# Designing a minibinder against recombination endonuclease VII

The binder covers a surface of Streptomyces recombination endonuclease VII where short helices lie beside a loop rich in aromatic residues. All structures and binding effects described here come from computational prediction, not from laboratory measurement.

Target sequence: MTSHARDYICGKPTKKGRPCTRSLHSWMVGFDFQYADGCWSHMSQPFQEAQDARKRADEEAWQAYLAADPICWGWPVPDDWDNWTYPQGGDINDQLSETALAMIMGNPESRASAILRHWQDGRCAICGHRRELVEDHDHFTGLTRGYLCRGCNTQEGVYQDSNTLFGRYRRRHPTSLLGLRIRYWDPFINDYAPPRTAETKQERWTDAASEGIGL

Starting binder, a three-helix protein of 70 residues: MSLKEELVEKQQEVFKVEEKIKENEELKEKLEKLKSQFAYLILDKNPDDSFIKRAIKEGEELLEEVEELQ

The two are predicted to dock like this:
Amino acid sequence: MTSHARDYICGKPTKKGRPCTRSLHSWMVGFDFQYADGCWSHMSQPFQEAQDARKRADEEAWQAYLAADPICWGWPVPDDWDNWTYPQGGDINDQLSETALAMIMGNPESRASAILRHWQDGRCAICGHRRELVEDHDHFTGLTRGYLCRGCNTQEGVYQDSNTLFGRYRRRHPTSLLGLRIRYWDPFINDYAPPRTAETKQERWTDAASEGIGL
Amino acid sequence: MSLKEELVEKQQEVFKVEEKIKENEELKEKLEKLKSQFAYLILDKNPDDSFIKRAIKEGEELLEEVEELQ
Repeated sequence: MTSHARDYICGKPTKKGRPCTRSLHSWMVGFDFQYADGCWSHMSQPFQEAQDARKRADEEAWQAYLAADPICWGWPVPDDWDNWTYPQGGDINDQLSETALAMIMGNPESRASAILRHWQDGRCAICGHRRELVEDHDHFTGLTRGYLCRGCNTQEGVYQDSNTLFGRYRRRHPTSLLGLRIRYWDPFINDYAPPRTAETKQERWTDAASEGIGL
Repeated sequence: MSLKEELVEKQQEVFKVEEKIKENEELKEKLEKLKSQFAYLILDKNPDDSFIKRAIKEGEELLEEVEELQ
């Protein structure tokens, strides 16, 4: 048969003397795999050092990311919402019937929701990418903060440190920037999300960990 | 007719009963929550079909309750 599968195996001696059967450590450069001279634990010192350098570079990039501001802080904030009308131009699949629009715009809270959606224009409030978004809310107040992609929503729930990108988002999120107040509608309980009463510290930590997961 | 188009038609039917029930606090509360439900689903680009079907069913139930008051 071929020997090509053998070319991707570590093969270095283990403590028991048998050849190591783990795959060679690998990484991508463009679309090509590069291979170390052994698995993650047996590869030679130059490969260990290169992997350590990649880990450090990844950590530095991550810390730089956490130090950034939410992308939505740079978006223009109109001066006056009293005269705002819902634009019906653009993608016809996003257009609302005139009757549905009138009913939404005639209710202050649903009008505020329409303003928020329009202002974000399908962009995640943290990273700015145009993706499928989910509605984020403050679990303590029950109020909507903005729309996030699933990745940012998950990270926002996990990262509690106030001195990060996610902490800055929580302090100055889209509804606060726009001066909007929207009760979060939770379709799973078929009701507005209830604000929390005073809780024990343990109860708050447990709830935050479980409720920080998006849809 | 799409499911979202059915939702919009149900919204129109439900909103028409607001004047009929303005003196009934229980039905007013149901109507207000249903309005929020409709807005949430109509503004969502990709709403879950099961939530749309639930909203339509609840709208039908409200209309039946209003008929029973007549």

Each mutant is made from the incumbent, the best design so far, and compared with it. Mutations are always in the binder, and residues numbered above 70 belong to the target.

## Val8 to Phe, Gln37 to Ile, Tyr40 to Leu, Glu58 to Arg

Problem: Val8 rests on target Ala100, Gln37 on Trp185, and Tyr40 on Trp185 and Pro187. Gln37 and Glu58 hydrogen-bond to Asn190. How do these four mutations affect the binder?

Solution: The mutant probably falls far below the starting design, which stays. It cannot be placed reliably on the target, and no single mutation can be blamed.

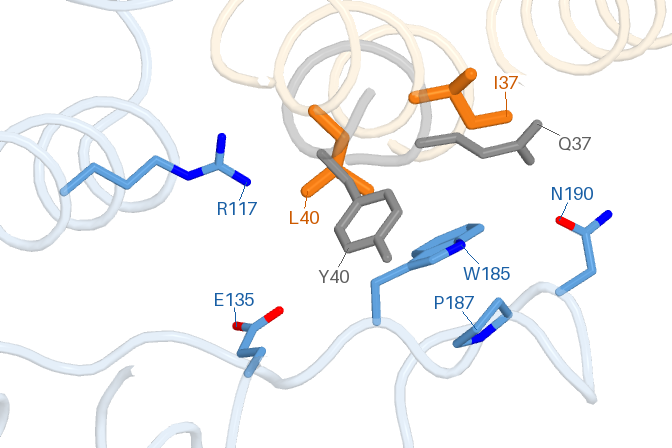
Tyr40 to Leu and Gln37 to Ile, with old side chains gray, new ones orange, and target residues, including Trp185, Pro187 and Asn190, blue. Throughout, dashed lines are the polar contacts of just the one model drawn; the discussion ignores those that don't recur across predictions.

## Glu32 to Asp

Problem: Glu32, in helix 2, only grazes target Asn107 and Tyr192. Does shortening it to Asp leave binding intact?

Solution: Yes, and predicted binding improves, making this the incumbent. Asp32 forms a salt bridge with Arg183 and hydrogen-bonds to Tyr192. The shorter side chain apparently positions the same charge more usefully.

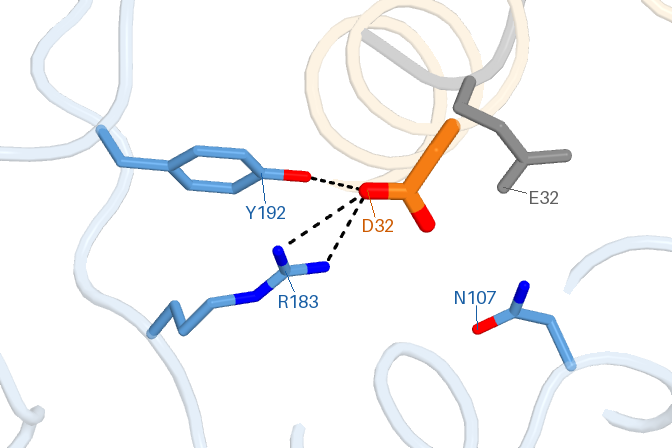
Glu32 to Asp, with target Asn107, Arg183 and Tyr192.

## Ala39 to Pro

Problem: Ala39, in helix 2, lightly touches target Ile104 and Ser110. Does Pro give better affinity?

Solution: No, predicted affinity is poorer, so Ala stays. Pro39 packs against both residues, but helix 1 contacts shift and binder Lys33 leaves Tyr192. Proline lacks a backbone amide hydrogen and may distort the helix.

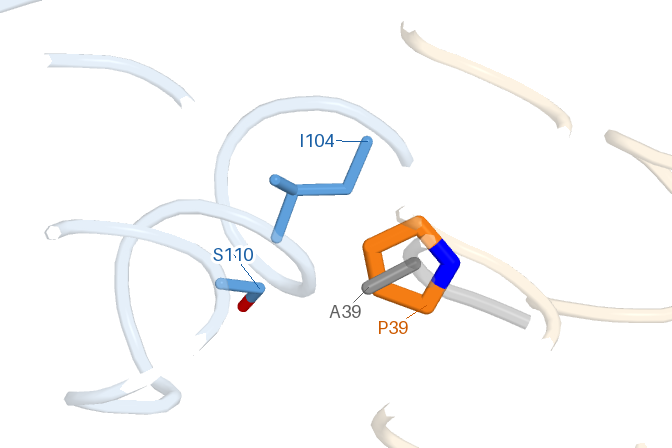
Ala39 to Pro, with target Ile104 and Ser110.

## Glu58 to Asn

Problem: Glu58, in helix 3, hydrogen-bonds to target Asn190. How does a mutant with Asn here compare?

Solution: It probably matches the incumbent, which stays. Asn58 hardly reaches Asn190, suggesting that this hydrogen bond contributes little.

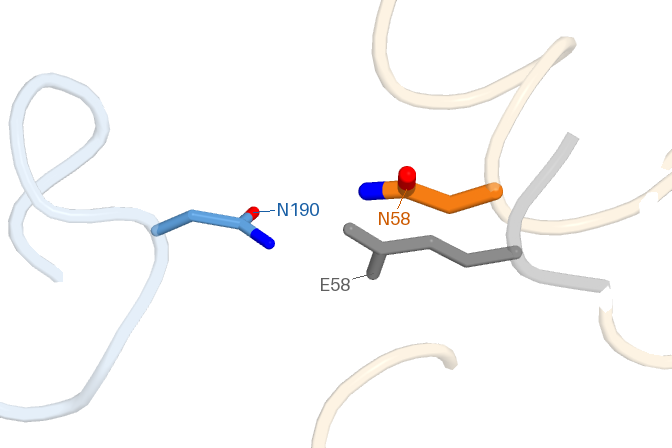
Glu58 to Asn, with target Asn190.

## Ile42 to Val

Problem: Ile42, in helix 2, leans against target Ile104. Does Val leave binding intact?

Solution: Yes, predicted binding is essentially untouched, and Ile is kept. Val42 still meets Ile104, so the extra carbon seems dispensable.

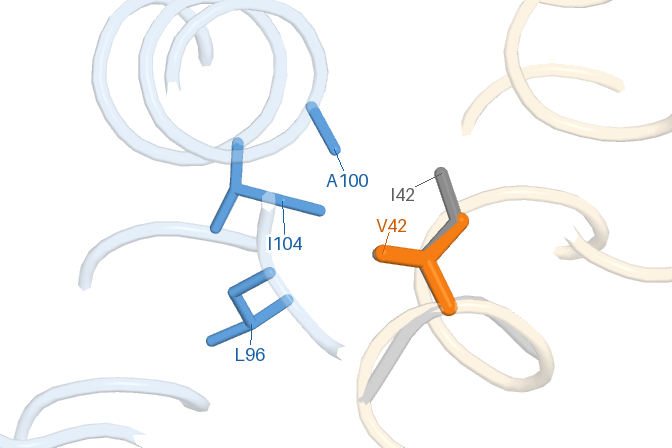
Ile42 to Val, with target Leu96, Ala100 and Ile104.

## Lys35 to Leu

Problem: Lys35, in helix 2, just brushes target Asn107. Does Leu give better affinity?

Solution: No, computed affinity is far poorer, and the mutant is dropped. Leu35 makes no lasting contact, and binder Lys45 loses its salt bridge to Asp94. That bridge also disappears harmlessly with Glu58 to Asn, so the contacts do not explain the drop.

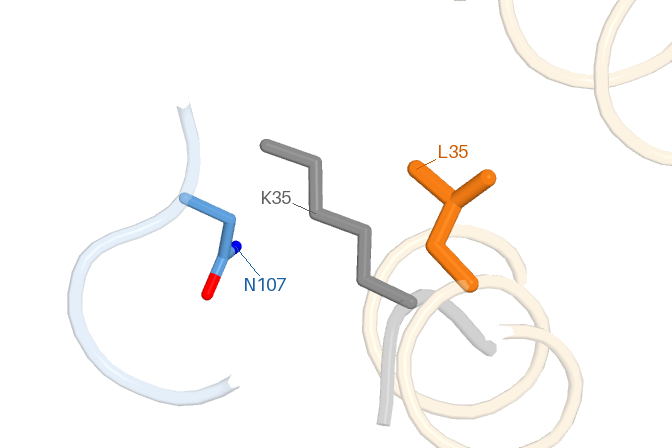
Lys35 to Leu, with target Asn107.

## Glu58 to Ala

Problem: Glu58 still hydrogen-bonds to target Asn190. How does trimming it to Ala affect the binder?

Solution: The mutant probably equals the incumbent and is not adopted. Ala58 has no steady partner, and the Lys45 bridge to Asp94 goes again. Neither interaction appears essential.

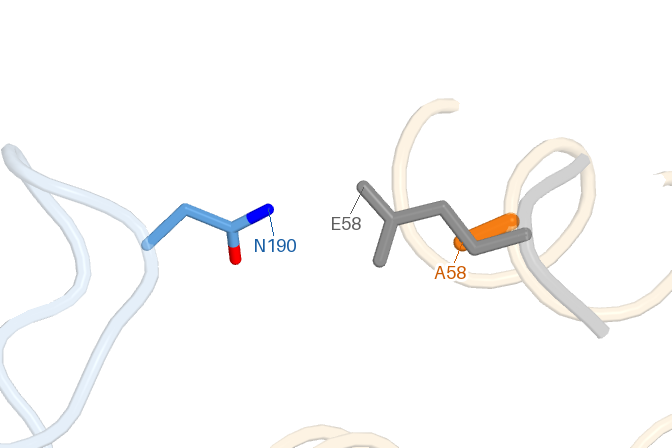
Glu58 to Ala, with target Asn190.

## Lys33 to Glu

Problem: Lys33, in helix 2, lies against target Trp185 and Tyr192 and forms a salt bridge with Asp191. Does Glu leave binding intact?

Solution: No, predicted binding is severely impaired, so Lys stays. No dependable binding arrangement emerges. Reversing the charge likely turns attraction to Asp191 into repulsion.

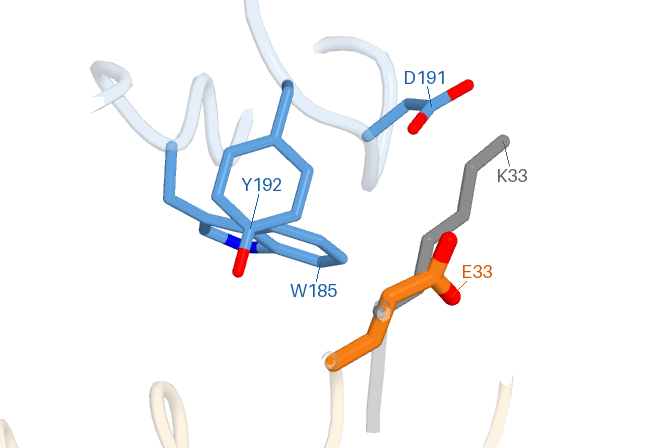
Lys33 to Glu, with target Trp185, Asp191 and Tyr192.

## Glu18 to Lys, Arg54 to Met

Problem: Glu18, in helix 1, has no steady target contact. Arg54, in helix 3, hydrogen-bonds to target Asn190 and the Pro187 backbone. Do these mutations give better affinity?

Solution: No, expected affinity is poorer, and neither is kept. Lys18 also lacks a partner, while Met54 only grazes Asn190. Losing arginine's hydrogen bonds is the likelier cause, though neither mutation is isolated.

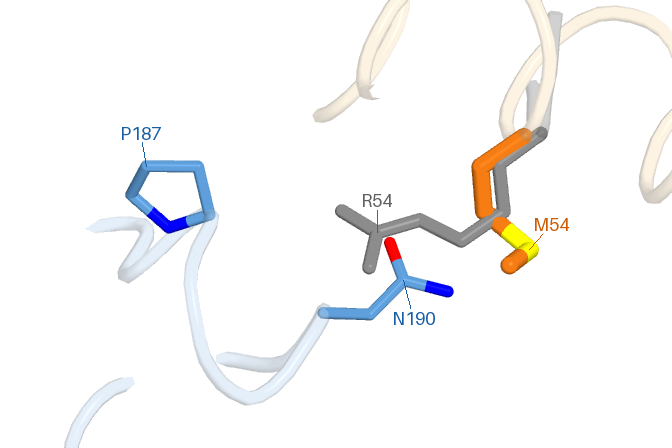
Arg54 to Met, with target Pro187 and Asn190.

## Gln37 to Glu, Lys45 to Gln

Problem: Gln37, in helix 2, touches target Trp185 and hydrogen-bonds to Asn190. Lys45, in a loop, pairs with Asp94. How does the double mutant compare?

Solution: It probably underperforms badly, and the incumbent stays. Its position on the target is uncertain. Added negative charge near the loop bearing Asp191 may be unwelcome, but the two effects cannot be separated.

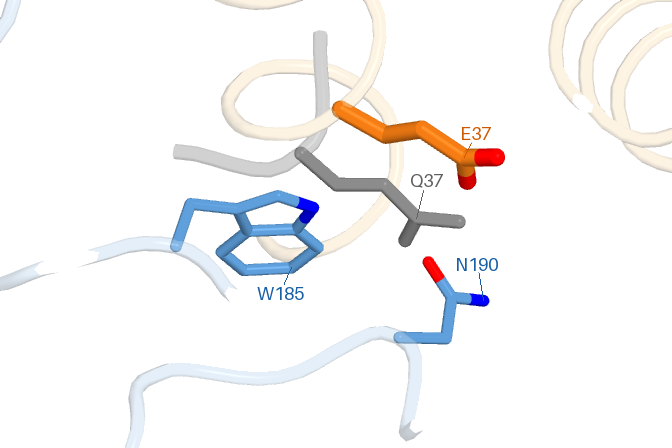
Gln37 to Glu, with target Trp185 and Asn190.

## Gln12 to Arg, Ala39 to Leu, Phe51 to Trp, Glu58 to Lys

Problem: Gln12 contacts target Thr99 and Met103, and Ala39 brushes Ile104 and Ser110. Phe51 covers Pro187 and Phe188, while Glu58 hydrogen-bonds to Asn190. Do these mutations leave binding intact?

Solution: No, modelled binding suffers greatly, and all are discarded. The complex has no trustworthy geometry. Bulkier side chains may crowd the interface, but no culprit is isolated.

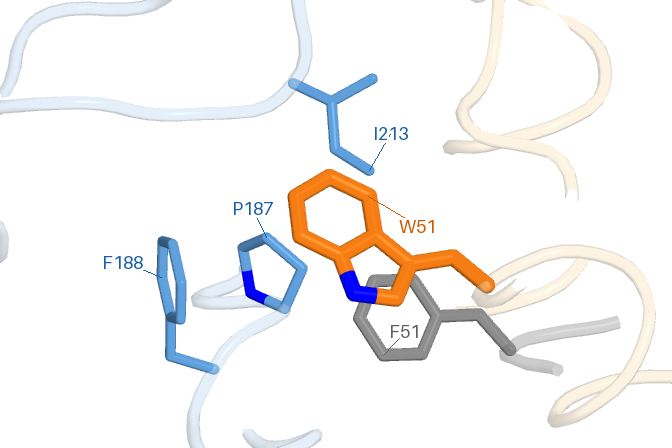
Phe51 to Trp, with target Pro187, Phe188 and Ile213.

## Tyr40 to Lys

Problem: Tyr40, in helix 2, packs against target Trp185 and Pro187. Does Lys give better affinity?

Solution: Yes, predicted affinity is better, and this becomes the incumbent. Lys40 forms a salt bridge with Glu135 and hydrogen-bonds to the Arg183 backbone. Its long, flexible side chain reaches polar partners that seem to outweigh the lost aromatic packing and other losses, including the Gln37 hydrogen bond to Asn190.

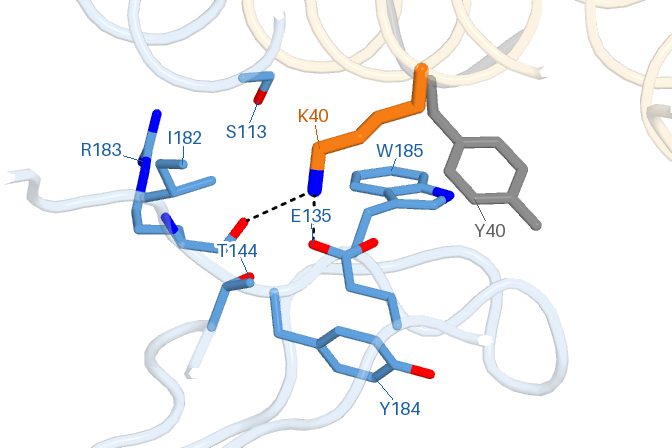
Tyr40 to Lys, with target residues including Glu135, Arg183 and Trp185.

## Lys33 to Ile, Ala39 to Leu, Phe51 to Leu, Arg54 to Lys

Problem: In helix 2, Lys33 contacts target Trp185, Asp191 and Tyr192, and Ala39 now rests on Ser110. In helix 3, Phe51 covers Pro187 and Phe188, and Arg54 hydrogen-bonds to Asn190 and the Pro187 backbone. How do these mutations affect the binder?

Solution: The mutant probably trails the incumbent by a wide margin and is dropped. It finds no convincing position on the target. Removing the charge that pairs with Asp191 may contribute, but any of the four mutations could be responsible.

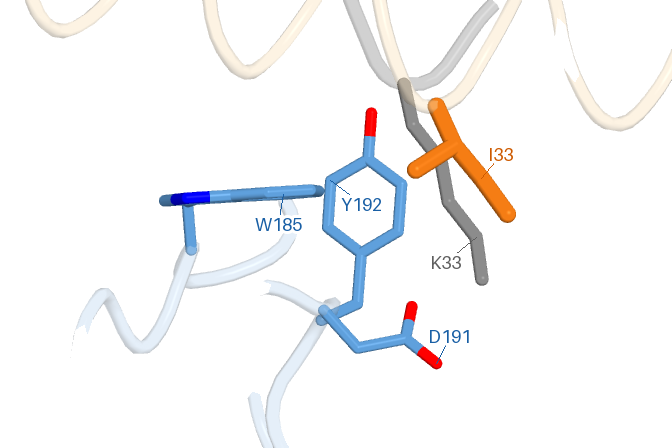
Lys33 to Ile, with target Trp185, Asp191 and Tyr192.

## Asp32 to Glu, Lys40 to Tyr, Glu58 to Asp, Glu68 to Lys

Problem: Asp32 now only skims target Tyr192, Lys40 engages Glu135 and Arg183, and Glu58 hydrogen-bonds to Asn190. Glu68, in helix 3, has no steady partner. Do these mutations leave binding intact?

Solution: Yes, predicted binding is essentially unchanged, and the incumbent stays. Tyr40 returns to Trp185 and Pro187, Asp58 holds Asn190, Glu32 makes only glancing contacts, and Lys68 makes none that last. The contacts do not show why undoing two earlier gains costs nothing overall.

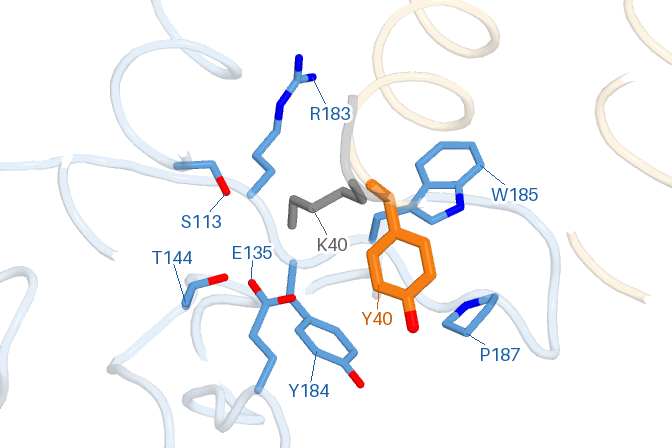
Lys40 to Tyr, with target residues including Glu135, Arg183, Trp185 and Pro187.

## Val8 to Glu, Lys35 to Glu

Problem: Val8, in helix 1, rests on target Ala100, while Lys35, in helix 2, grazes Asn107 and Ser110. Do two glutamates give better affinity?

Solution: Yes, computed affinity is better, and the mutant becomes the incumbent. Glu8 keeps the Ala100 contact and adds a hydrogen bond to Ser97, while Glu35 still only skims its neighbours. Binder Leu43 gains a backbone hydrogen bond with Asn93, and Lys45 engages Gly90 and Asp91. These added polar contacts may explain the gain, though neither mutation can be credited alone.

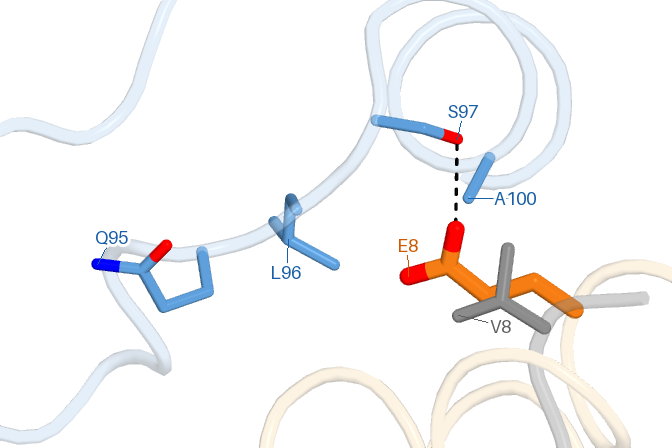
Val8 to Glu, with target Gln95, Leu96, Ser97 and Ala100.

## Lys33 to Leu, Ala39 to Met, Leu43 to Phe, Phe51 to Tyr

Problem: Lys33 contacts target Trp185, Asp191 and Tyr192, Ala39 meets Ser110, and Phe51 covers Pro187 and Phe188. Leu43, in helix 2, nestles among Ile104, Ser113, Ala114 and Arg117. How does this mutant compare?

Solution: It probably does far worse than the incumbent, which stays. No reliable complex is predicted. Losing the Asp191 salt bridge and crowding the target's helices are plausible causes that cannot be told apart.

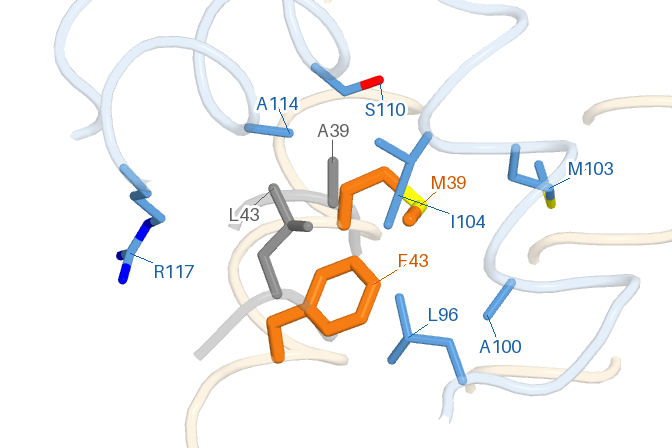
Leu43 to Phe and Ala39 to Met, with target residues including Ile104, Ser110, Ala114 and Arg117.

## Asn46 to Lys, Arg54 to Gln

Problem: Asn46, in a loop, has no steady target contact. Arg54 hydrogen-bonds to the backbone of target Pro187 and lies against Asn190. Do these mutations leave binding intact?

Solution: No, expected binding is much weaker, and the mutant is discarded. Lys46 only brushes Glu132. Gln54 still touches Asn190 but loses the bond to Pro187, and binder Ile42, Leu43 and Lys45 lose hydrogen bonds too. The shorter, neutral side chain at 54 is a likely cause, though it is not tested alone.

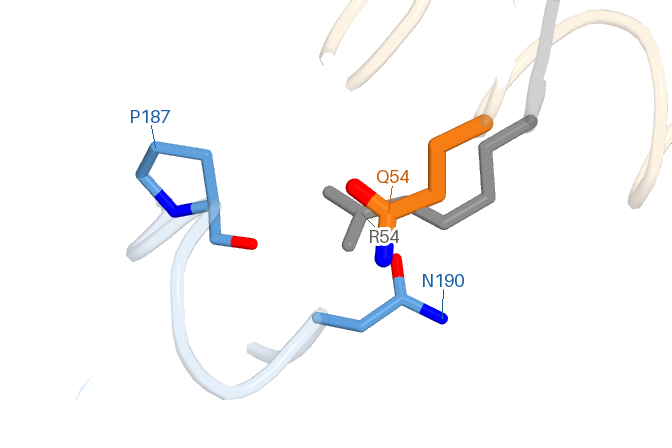
Arg54 to Gln, with target Pro187 and Asn190.

## Glu8 to Pro, Gln11 to Phe, Ala39 to Thr, Asn46 to Lys

Problem: In helix 1, Glu8 contacts target Ser97 and Ala100, and Gln11 lies on Met103. Ala39 meets Ser110, while Asn46 has no lasting partner. Do these mutations give better affinity?

Solution: Yes, predicted affinity is better, and all four pass into the incumbent. Pro8 sits against Thr99 and Ala100, and Phe11 against Met103. Thr39 touches Ile104 and hydrogen-bonds to Ser110, while Lys46 has no steady contact. Binder Glu35 also bonds to Ser110 and Lys45 pairs with Asp94, although the backbone bonds to Asn93 go. More nonpolar surface on helix 1 and a small hydroxyl-bearing residue at 39 may suit the target's helices, but the credit cannot be divided.

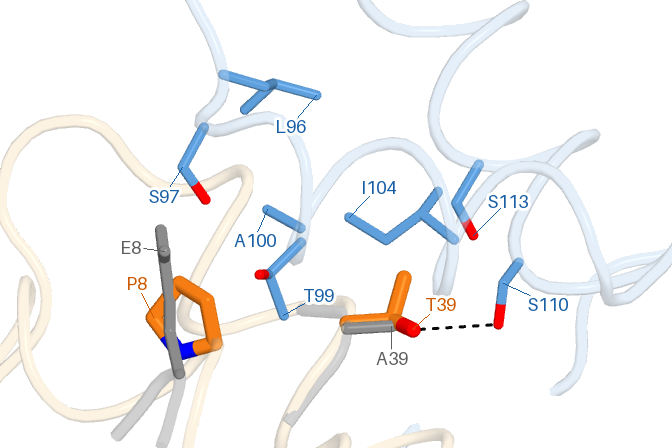
Glu8 to Pro and Ala39 to Thr, with target residues including Thr99, Ala100, Ile104 and Ser110.

## What this target wants from a binder

This last mutant is the best design overall, with predicted binding far better than the start. It carries Val8 to Pro, Gln11 to Phe, Glu32 to Asp, Lys35 to Glu, Ala39 to Thr, Tyr40 to Lys and Asn46 to Lys.

Final binder: MSLKEELPEKFQEVFKVEEKIKENEELKEKLDKLESQFTKLILDKKPDDSFIKRAIKEGEELLEEVEELQ

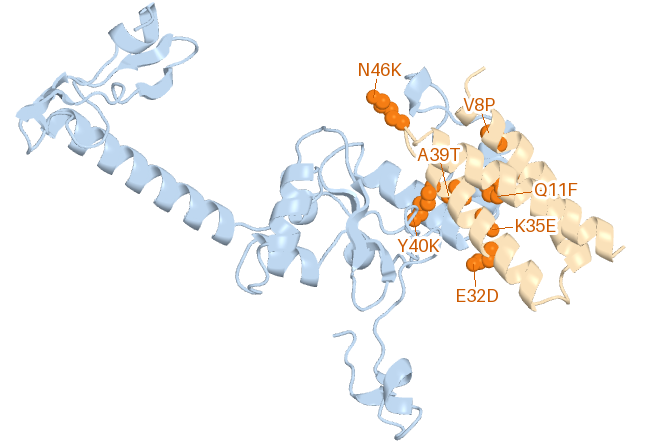
The final complex, with the target pale blue, the binder pale orange, and side chains that differ from the start as orange spheres.

The predictions favor matched charges along binder helix 2: Lys33 for target Asp191, Asp32 near Arg183, and Lys40 for Glu135. Single mutations support all three, although Glu32 and Tyr40 do about as well in one combination. Ser36, Gln37 and Phe51 cover the target's aromatic loop, where Arg54 supplies hydrogen bonds. Every mutant that replaces Gln37, Phe51 or Arg54 fares worse, always alongside other mutations.

Against the target's helices, the favored design places Pro8, Phe11, Gln12 and Phe15 over Thr99, Ala100 and Met103, and aliphatic residues at 42 and 43 against Ile104. A small residue, Ala or Thr, suits position 39, and a charged one, Lys or Glu, suits 35. Position 42 accepts Val, and 58 accepts Asn or Ala.

The predictions argue against a negative charge at 33, Leu at 35 and Pro at 39. Less certainly, because the mutations come in groups, they also disfavor nonpolar residues at 33, bulky ones at 39, and giving up the arginine at 54.